# Reshaping an antibody interface against a GAF domain

The target is a GAF domain-containing protein from Pseudomonadota, and the sequence used may be just one domain of it.

Target sequence: MSTLLCKVMAFQPQEGDFLMIAGVGWKPGYVGHARAGADLESPAGFAFQTRRAVISNHLQAEARFRTPRILADHNVKRAINVVLLVADEPYGVLEVDSPLDGRFTEADLAFMRPLPIS

The binder is an antibody Fv with a heavy and a light chain, each numbered sequentially as shown.

Starting Fv: VH: EVQLVESGGSVVQPGRALRLSCAASGITSSDIALYWVRQAPGKGLEWLGVIFPVGGLIYYADSVKGRFTISRDNSKNTLYLQMNSLRIEDTAVYYCAKDEIRESPSFGDIGVWGQGTTVTVSS VL: QSVLTQPRSVSGSPGQSVTISCTGTSSDVGDSFYVSWYQQHPGKAPKFMIYDDSNRPSGVPDRFSGSKSGNTASLIISGLQAEDEADYYCSSASPRTALVFGGGTQLTVL

The site on the target centers on a helix carrying F46, F48, Q49 and T50, followed by the loop residues R51 and R52. Around it lie loops bearing target L40 and E41, and A63 to F65, along with the strand residues E89 and P90. The heavy chain covers target L40 and Q49 to R52, while the light chain meets E41, F46, R52 and the R64 loop.

All structures and binding effects here are evaluated in silico, not measured. Each design is compared with the parent sequence, meaning the best one found up to that point.

## The heavy-chain loops around target T50 and R52

Heavy F107→V, in CDR-H3, is predicted to be very harmful. In the parent, the phenylalanine rests against target T50 while its backbone hydrogen bonds to T50 and R52. With valine, no reliable bound structure emerges. Valine has the same backbone groups, so the large ring may be what seats the loop where those bonds can form. F107 stays.

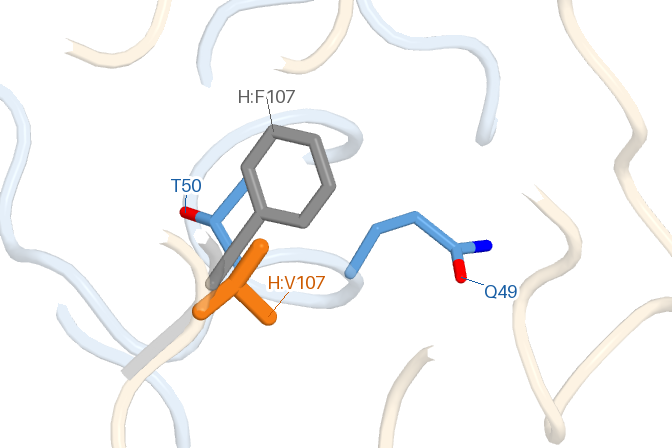
Heavy F107→V beside target Q49 and T50, with the old side chain in gray, the new one in orange and target residues in blue. Throughout, dashed lines are the polar contacts of just the one model drawn; the discussion ignores those that don't recur across predictions.

In CDR-H1, heavy S29→D is predicted to be harmless, with no clear gain either. The serine hydrogen bonds to target E89, whereas aspartate, which shares the glutamate's negative charge, finds no lasting partner. That bond appears to contribute little. The parent sequence is unchanged.

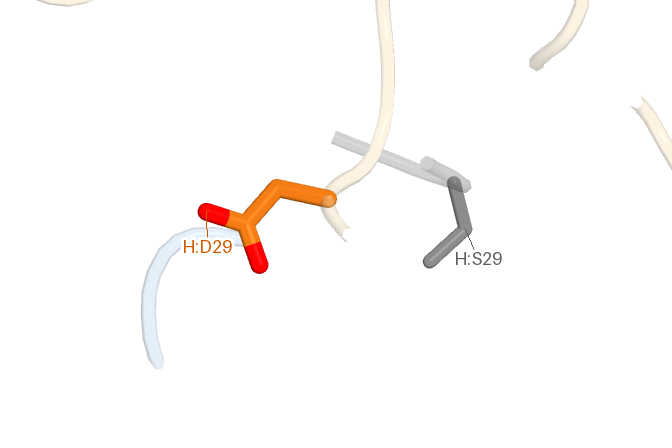
Heavy S29→D, with the old binder overlaid on the new pose and no target residue near enough to draw.

The next design pairs heavy F52→Y in CDR-H2 with heavy P105→I in CDR-H3, and the prediction is severe harm. F52 lies against target L40 and Q49, while P105 only grazes T50 and R51. The variant cannot be placed on the target with confidence. An added hydroxyl could crowd a snug contact, and losing proline could loosen the loop, but this design cannot separate the two. Neither is kept.

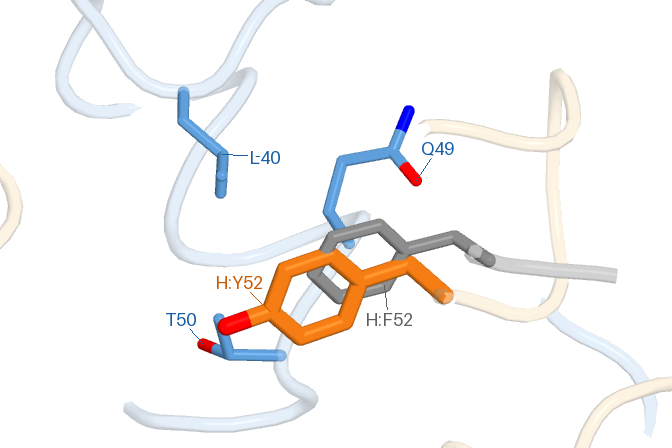
Heavy F52→Y with target L40, Q49 and T50.

Heavy R102→P and heavy D109→N, both in CDR-H3, are together predicted to be helpful. R102 has no stable contact, and the proline just brushes target R52. Asparagine gives up the salt bridge that D109 makes with R52. The pose shifts: the backbones of heavy I101 and S104 now hydrogen bond to R52, and heavy L57 reaches target L40, while heavy F107 loses its backbone bond to T50.

A rearranged loop plausibly makes up for the salt bridge by offering backbone partners to the arginine, though neither substitution can be credited alone. This design becomes the parent sequence.

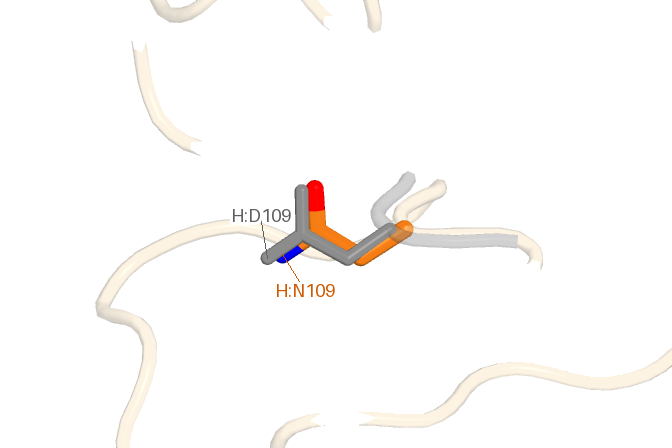
Heavy D109→N, with the old binder superimposed on the new pose and no target residue within drawing range.

## CDR-H2 and CDR-L3 along target L40, E41 and Q49

Heavy L57→F (CDR-H2), heavy P105→T (CDR-H3), light F33→L (CDR-L1) and light R96→T (CDR-L3) are predicted to be harmful as a set. The larger residue at heavy 57 keeps target Q49 but trades D39 and L40 for F11 and A38. Position 105 remains marginal. Light 33 moves from target A63 and R64 to F46, and the short, neutral T96 loses both the salt bridge to E41 and a bond to the F65 backbone.

The pose shifts too, removing several CDR-H3 backbone bonds to target R52. Any of these losses could matter, and all four substitutions are dropped.

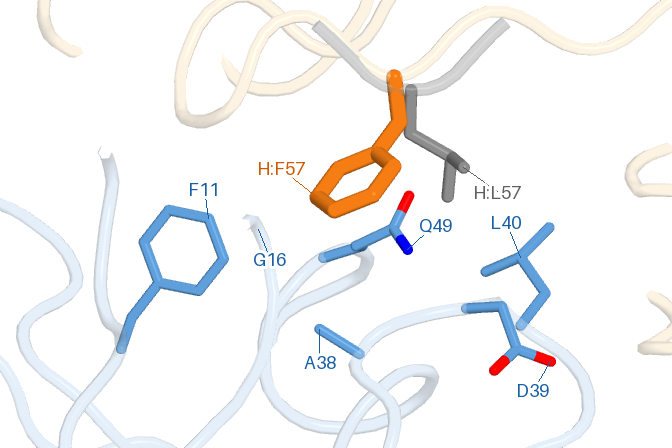
Heavy L57→F among target F11, A38, D39, L40 and Q49.

Great harm is predicted for heavy F52→K combined with heavy P102→Q. In this parent, F52 contacts target L40, Q49 and T50, while P102 hardly meets R52. The variant yields no trustworthy complex. Putting a flexible, charged chain where a ring covers a leucine is a likely cause, although removing the proline may contribute. The parent sequence stands.

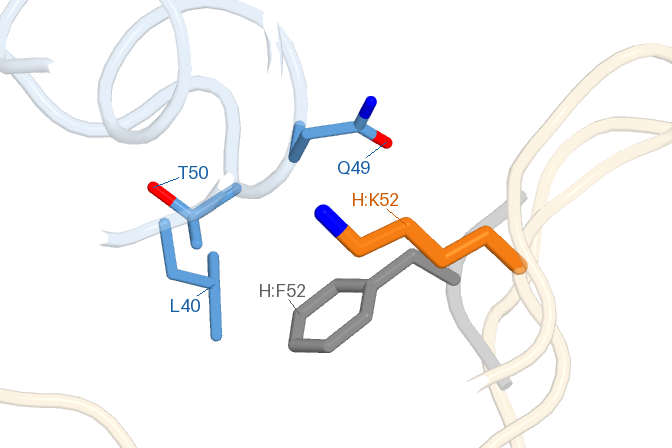
Heavy F52→K, with the variant overlaid on the earlier pose, near target L40, Q49 and T50.

On its own, heavy V54→A in CDR-H2 is predicted to be helpful. Valine touches target F48 and P90, and its backbone bonds to Q49. Alanine keeps P90 and leans on Q49 instead of F48, and the backbone bond passes to neighboring heavy G55. Light R96 also loses its bond to the target F65 backbone. The smaller side chain may let the loop tip settle more comfortably against the helix. A54 is carried forward.

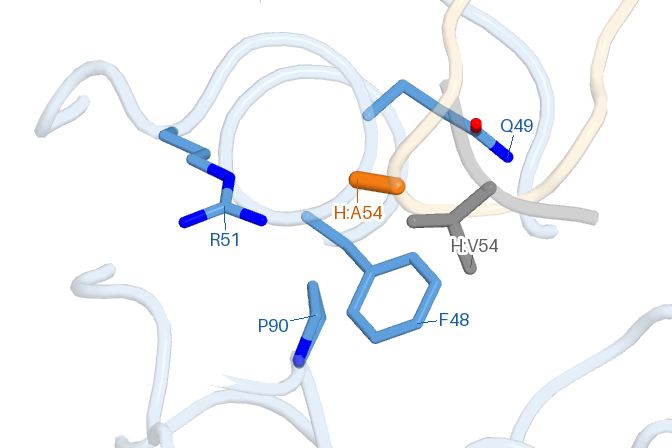
Heavy V54→A with target F48, Q49, R51 and P90.

Heavy F52→Y, this time with heavy S104→T in CDR-H3, is predicted to be strongly harmful. The parent uses F52 against target L40, Q49 and T50, and the S104 backbone to bond with R52. No dependable pose is found for the variant, and it is discarded. Every design replacing F52 has fared this way, which suggests a need for a plain nonpolar ring, though each carries a second substitution.

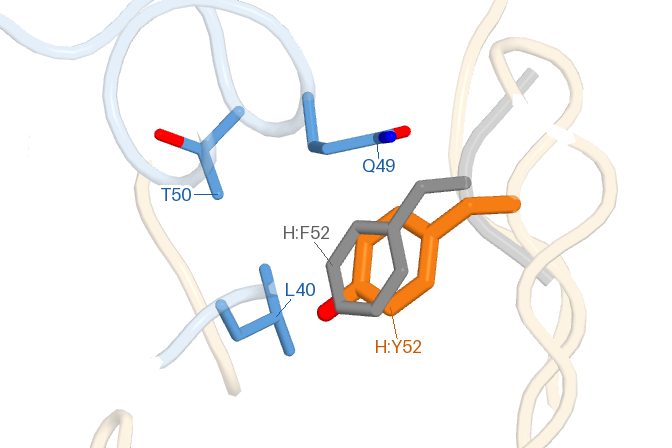
Heavy F52→Y next to target L40, Q49 and T50.

For heavy L57→S with light R96→H, the predicted effect is very harmful. Serine exchanges leucine's packing against target D39, L40 and Q49 for a hydrogen bond to Q49. Histidine bonds to E41 and the backbones of A63 and R64, but, being mostly neutral, does not retain the salt bridge. Heavy A54 and G55 also lose their hold on Q49. The new hydrogen bonds seem a poor replacement for nonpolar burial and charge pairing, so the parent keeps both residues.

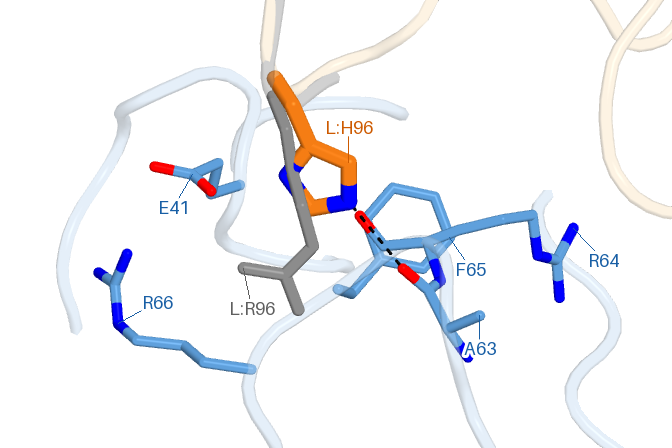
Light R96→H beside target E41 and the A63 to R66 stretch.

## CDR-H1 and the surface from target F46 to R52

Heavy I32→K, in CDR-H1, is predicted to do substantial harm. Isoleucine sits against target T50 and R52, but lysine makes no persistent contact. Heavy I101 loses its backbone bond to R52, and new packing by heavy A54 and F107 does not compensate. A positive charge is probably unwelcome so close to target R51 and R52, especially in place of a nonpolar support. I32 is retained.

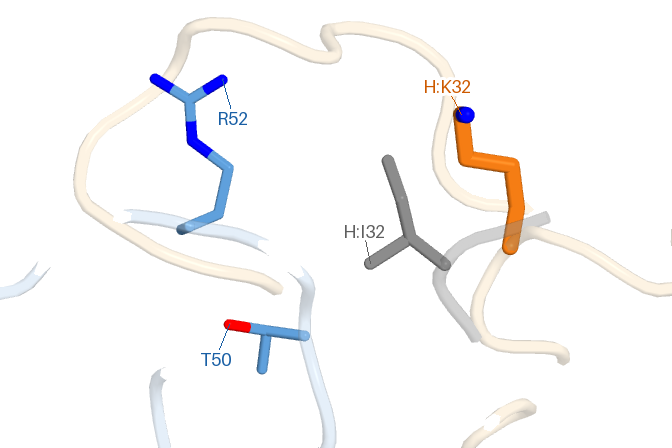
Heavy I32→K with target T50 and R52.

Nearby, heavy S30→D is predicted to be harmless but no improvement. Serine and aspartate each only skim target R51. Opposite charges might be expected to pair here, yet no salt bridge forms, perhaps because the position is too peripheral. The parent sequence keeps its serine.

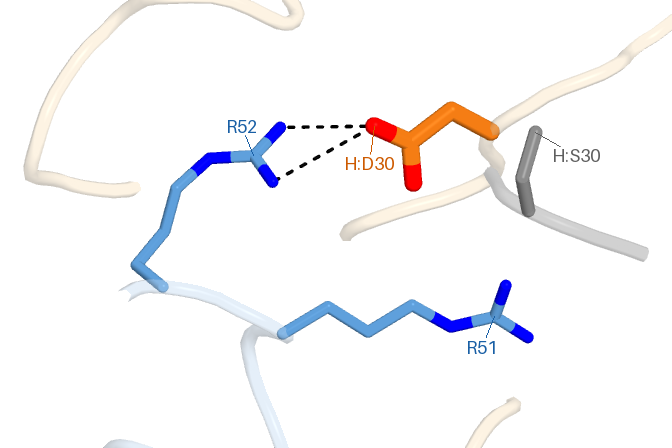
Heavy S30→D near target R51 and R52.

A design with heavy F107→S and light P95→R, in CDR-L3, is predicted to be highly harmful. In the parent, F107 contacts target L40 and F46, while P95 nestles among L40, E41, F46, R64 and F65. The variant has no credible bound pose. Both substitutions put polar groups on a largely hydrophobic patch. The result agrees with the earlier F107→V design, so it says little about P95 alone. Neither is adopted.

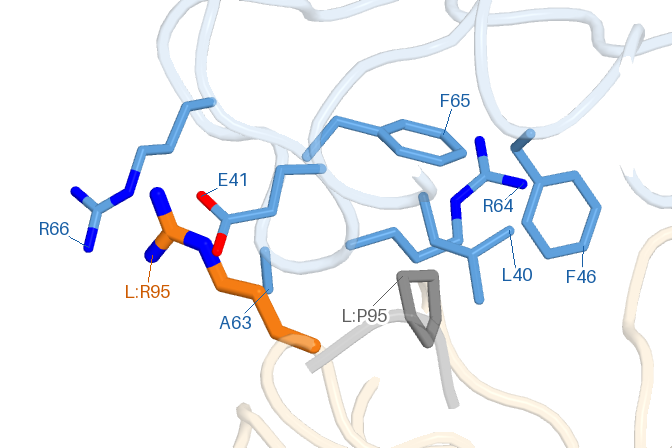
Light P95→R among target L40, E41, F46, R64 and F65.

## The CDR-H2 tip and the edges of the interface

Heavy G55→S (CDR-H2), heavy E100→D (CDR-H3), light D53→N (CDR-L2) and light R96→K together are predicted to be helpful. Glycine offers target Q49 only a backbone bond, whereas serine hydrogen bonds to Q49 and also touches F11. Lysine preserves the salt bridge to E41, unlike threonine or histidine, while giving up the bond to the A63 backbone. Heavy 100 and light 53 have no regular target contact before or after.

Elsewhere, heavy F107 gains target T50, while heavy A54 loses Q49 and L57 loses L40. The serine is a plausible contributor, but its effect is not isolated. All four enter the parent sequence.

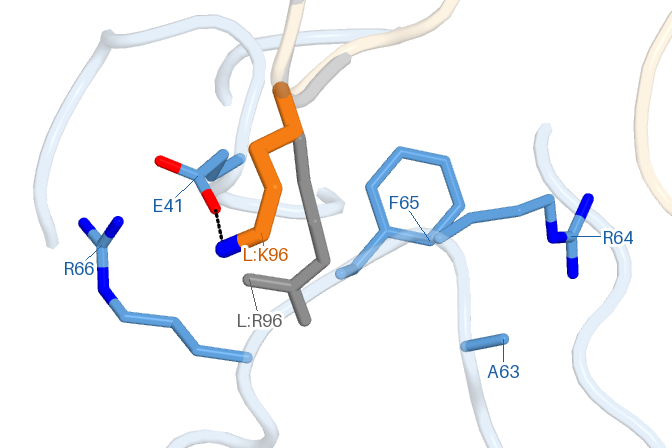
Light R96→K with target E41 and residues A63 to R66.

Heavy P102→Y with heavy P105→Q is predicted to be harmless, leaving things about level. Neither proline has a steady target contact in this parent. The tyrosine's backbone bonds to target R52, and the glutamine lightly touches R52 and E106. These CDR-H3 positions appear tolerant, or their effects cancel. The prolines stay.

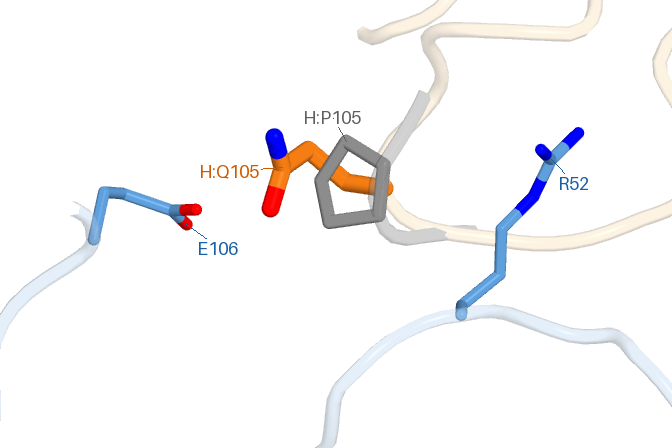
Heavy P105→Q near target R52 and E106.

The prediction for heavy P53→L, in CDR-H2, is that it is helpful. Neither residue makes a consistent contact with the target, so contacts do not explain the gain. Freeing the backbone from proline might help position the adjacent heavy F52 and A54. The leucine is kept.

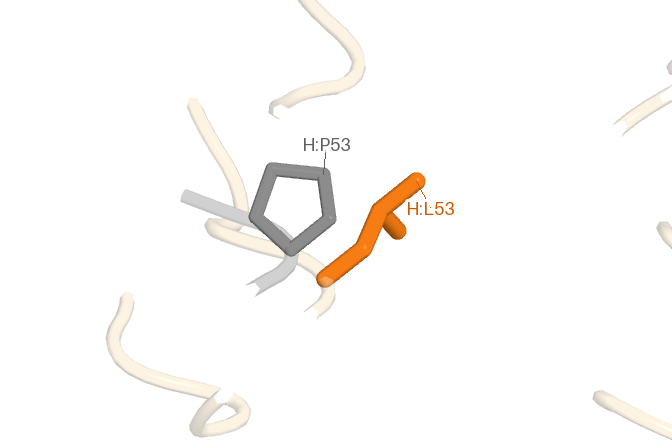
Heavy P53→L, with no target residue close enough to show.

## The assembled interface

The best design carries heavy P53→L, V54→A, G55→S, E100→D, R102→P and D109→N, plus light D53→N and R96→K. Its interface is modelled with confidence, and it is predicted to bind far better than the starting Fv.

Best Fv: VH: EVQLVESGGSVVQPGRALRLSCAASGITSSDIALYWVRQAPGKGLEWLGVIFLASGLIYYADSVKGRFTISRDNSKNTLYLQMNSLRIEDTAVYYCAKDDIPESPSFGNIGVWGQGTTVTVSS VL: QSVLTQPRSVSGSPGQSVTISCTGTSSDVGDSFYVSWYQQHPGKAPKFMIYDNSNRPSGVPDRFSGSKSGNTASLIISGLQAEDEADYYCSSASPKTALVFGGGTQLTVL

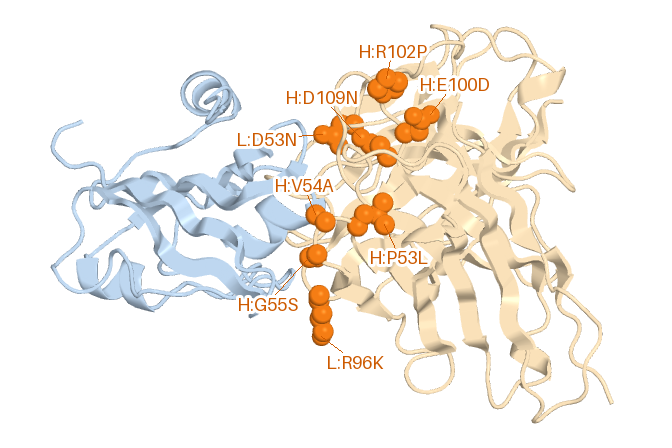
The whole final complex, with the target in pale blue, the binder in pale orange and side chains that differ from the start as orange spheres.

The predictions favor a nonpolar core over the target helix and L40: phenylalanine at heavy 52 and 107, isoleucine at heavy 32 and leucine at heavy 57. Light F33 and P95 cover target F46 and F65. The evidence is most direct for heavy 107 and 32, which are each tested alone.

At the CDR-H2 tip, they favor small residues at heavy 54 and 55, facing target P90 and Q49, with leucine at 53. Target R52 is met by the CDR-H3 backbone, heavy N109, light Y34 and a salt bridge from light D52. A positive residue at light 96 accompanies the better designs, although its bridge to target E41 is absent from the final model.

The changes to avoid are shrinking heavy F107, placing lysine at heavy 32 and, less certainly, replacing heavy F52 or making heavy 57 polar. Added negative charge at heavy 29 or 30 brings no predicted benefit.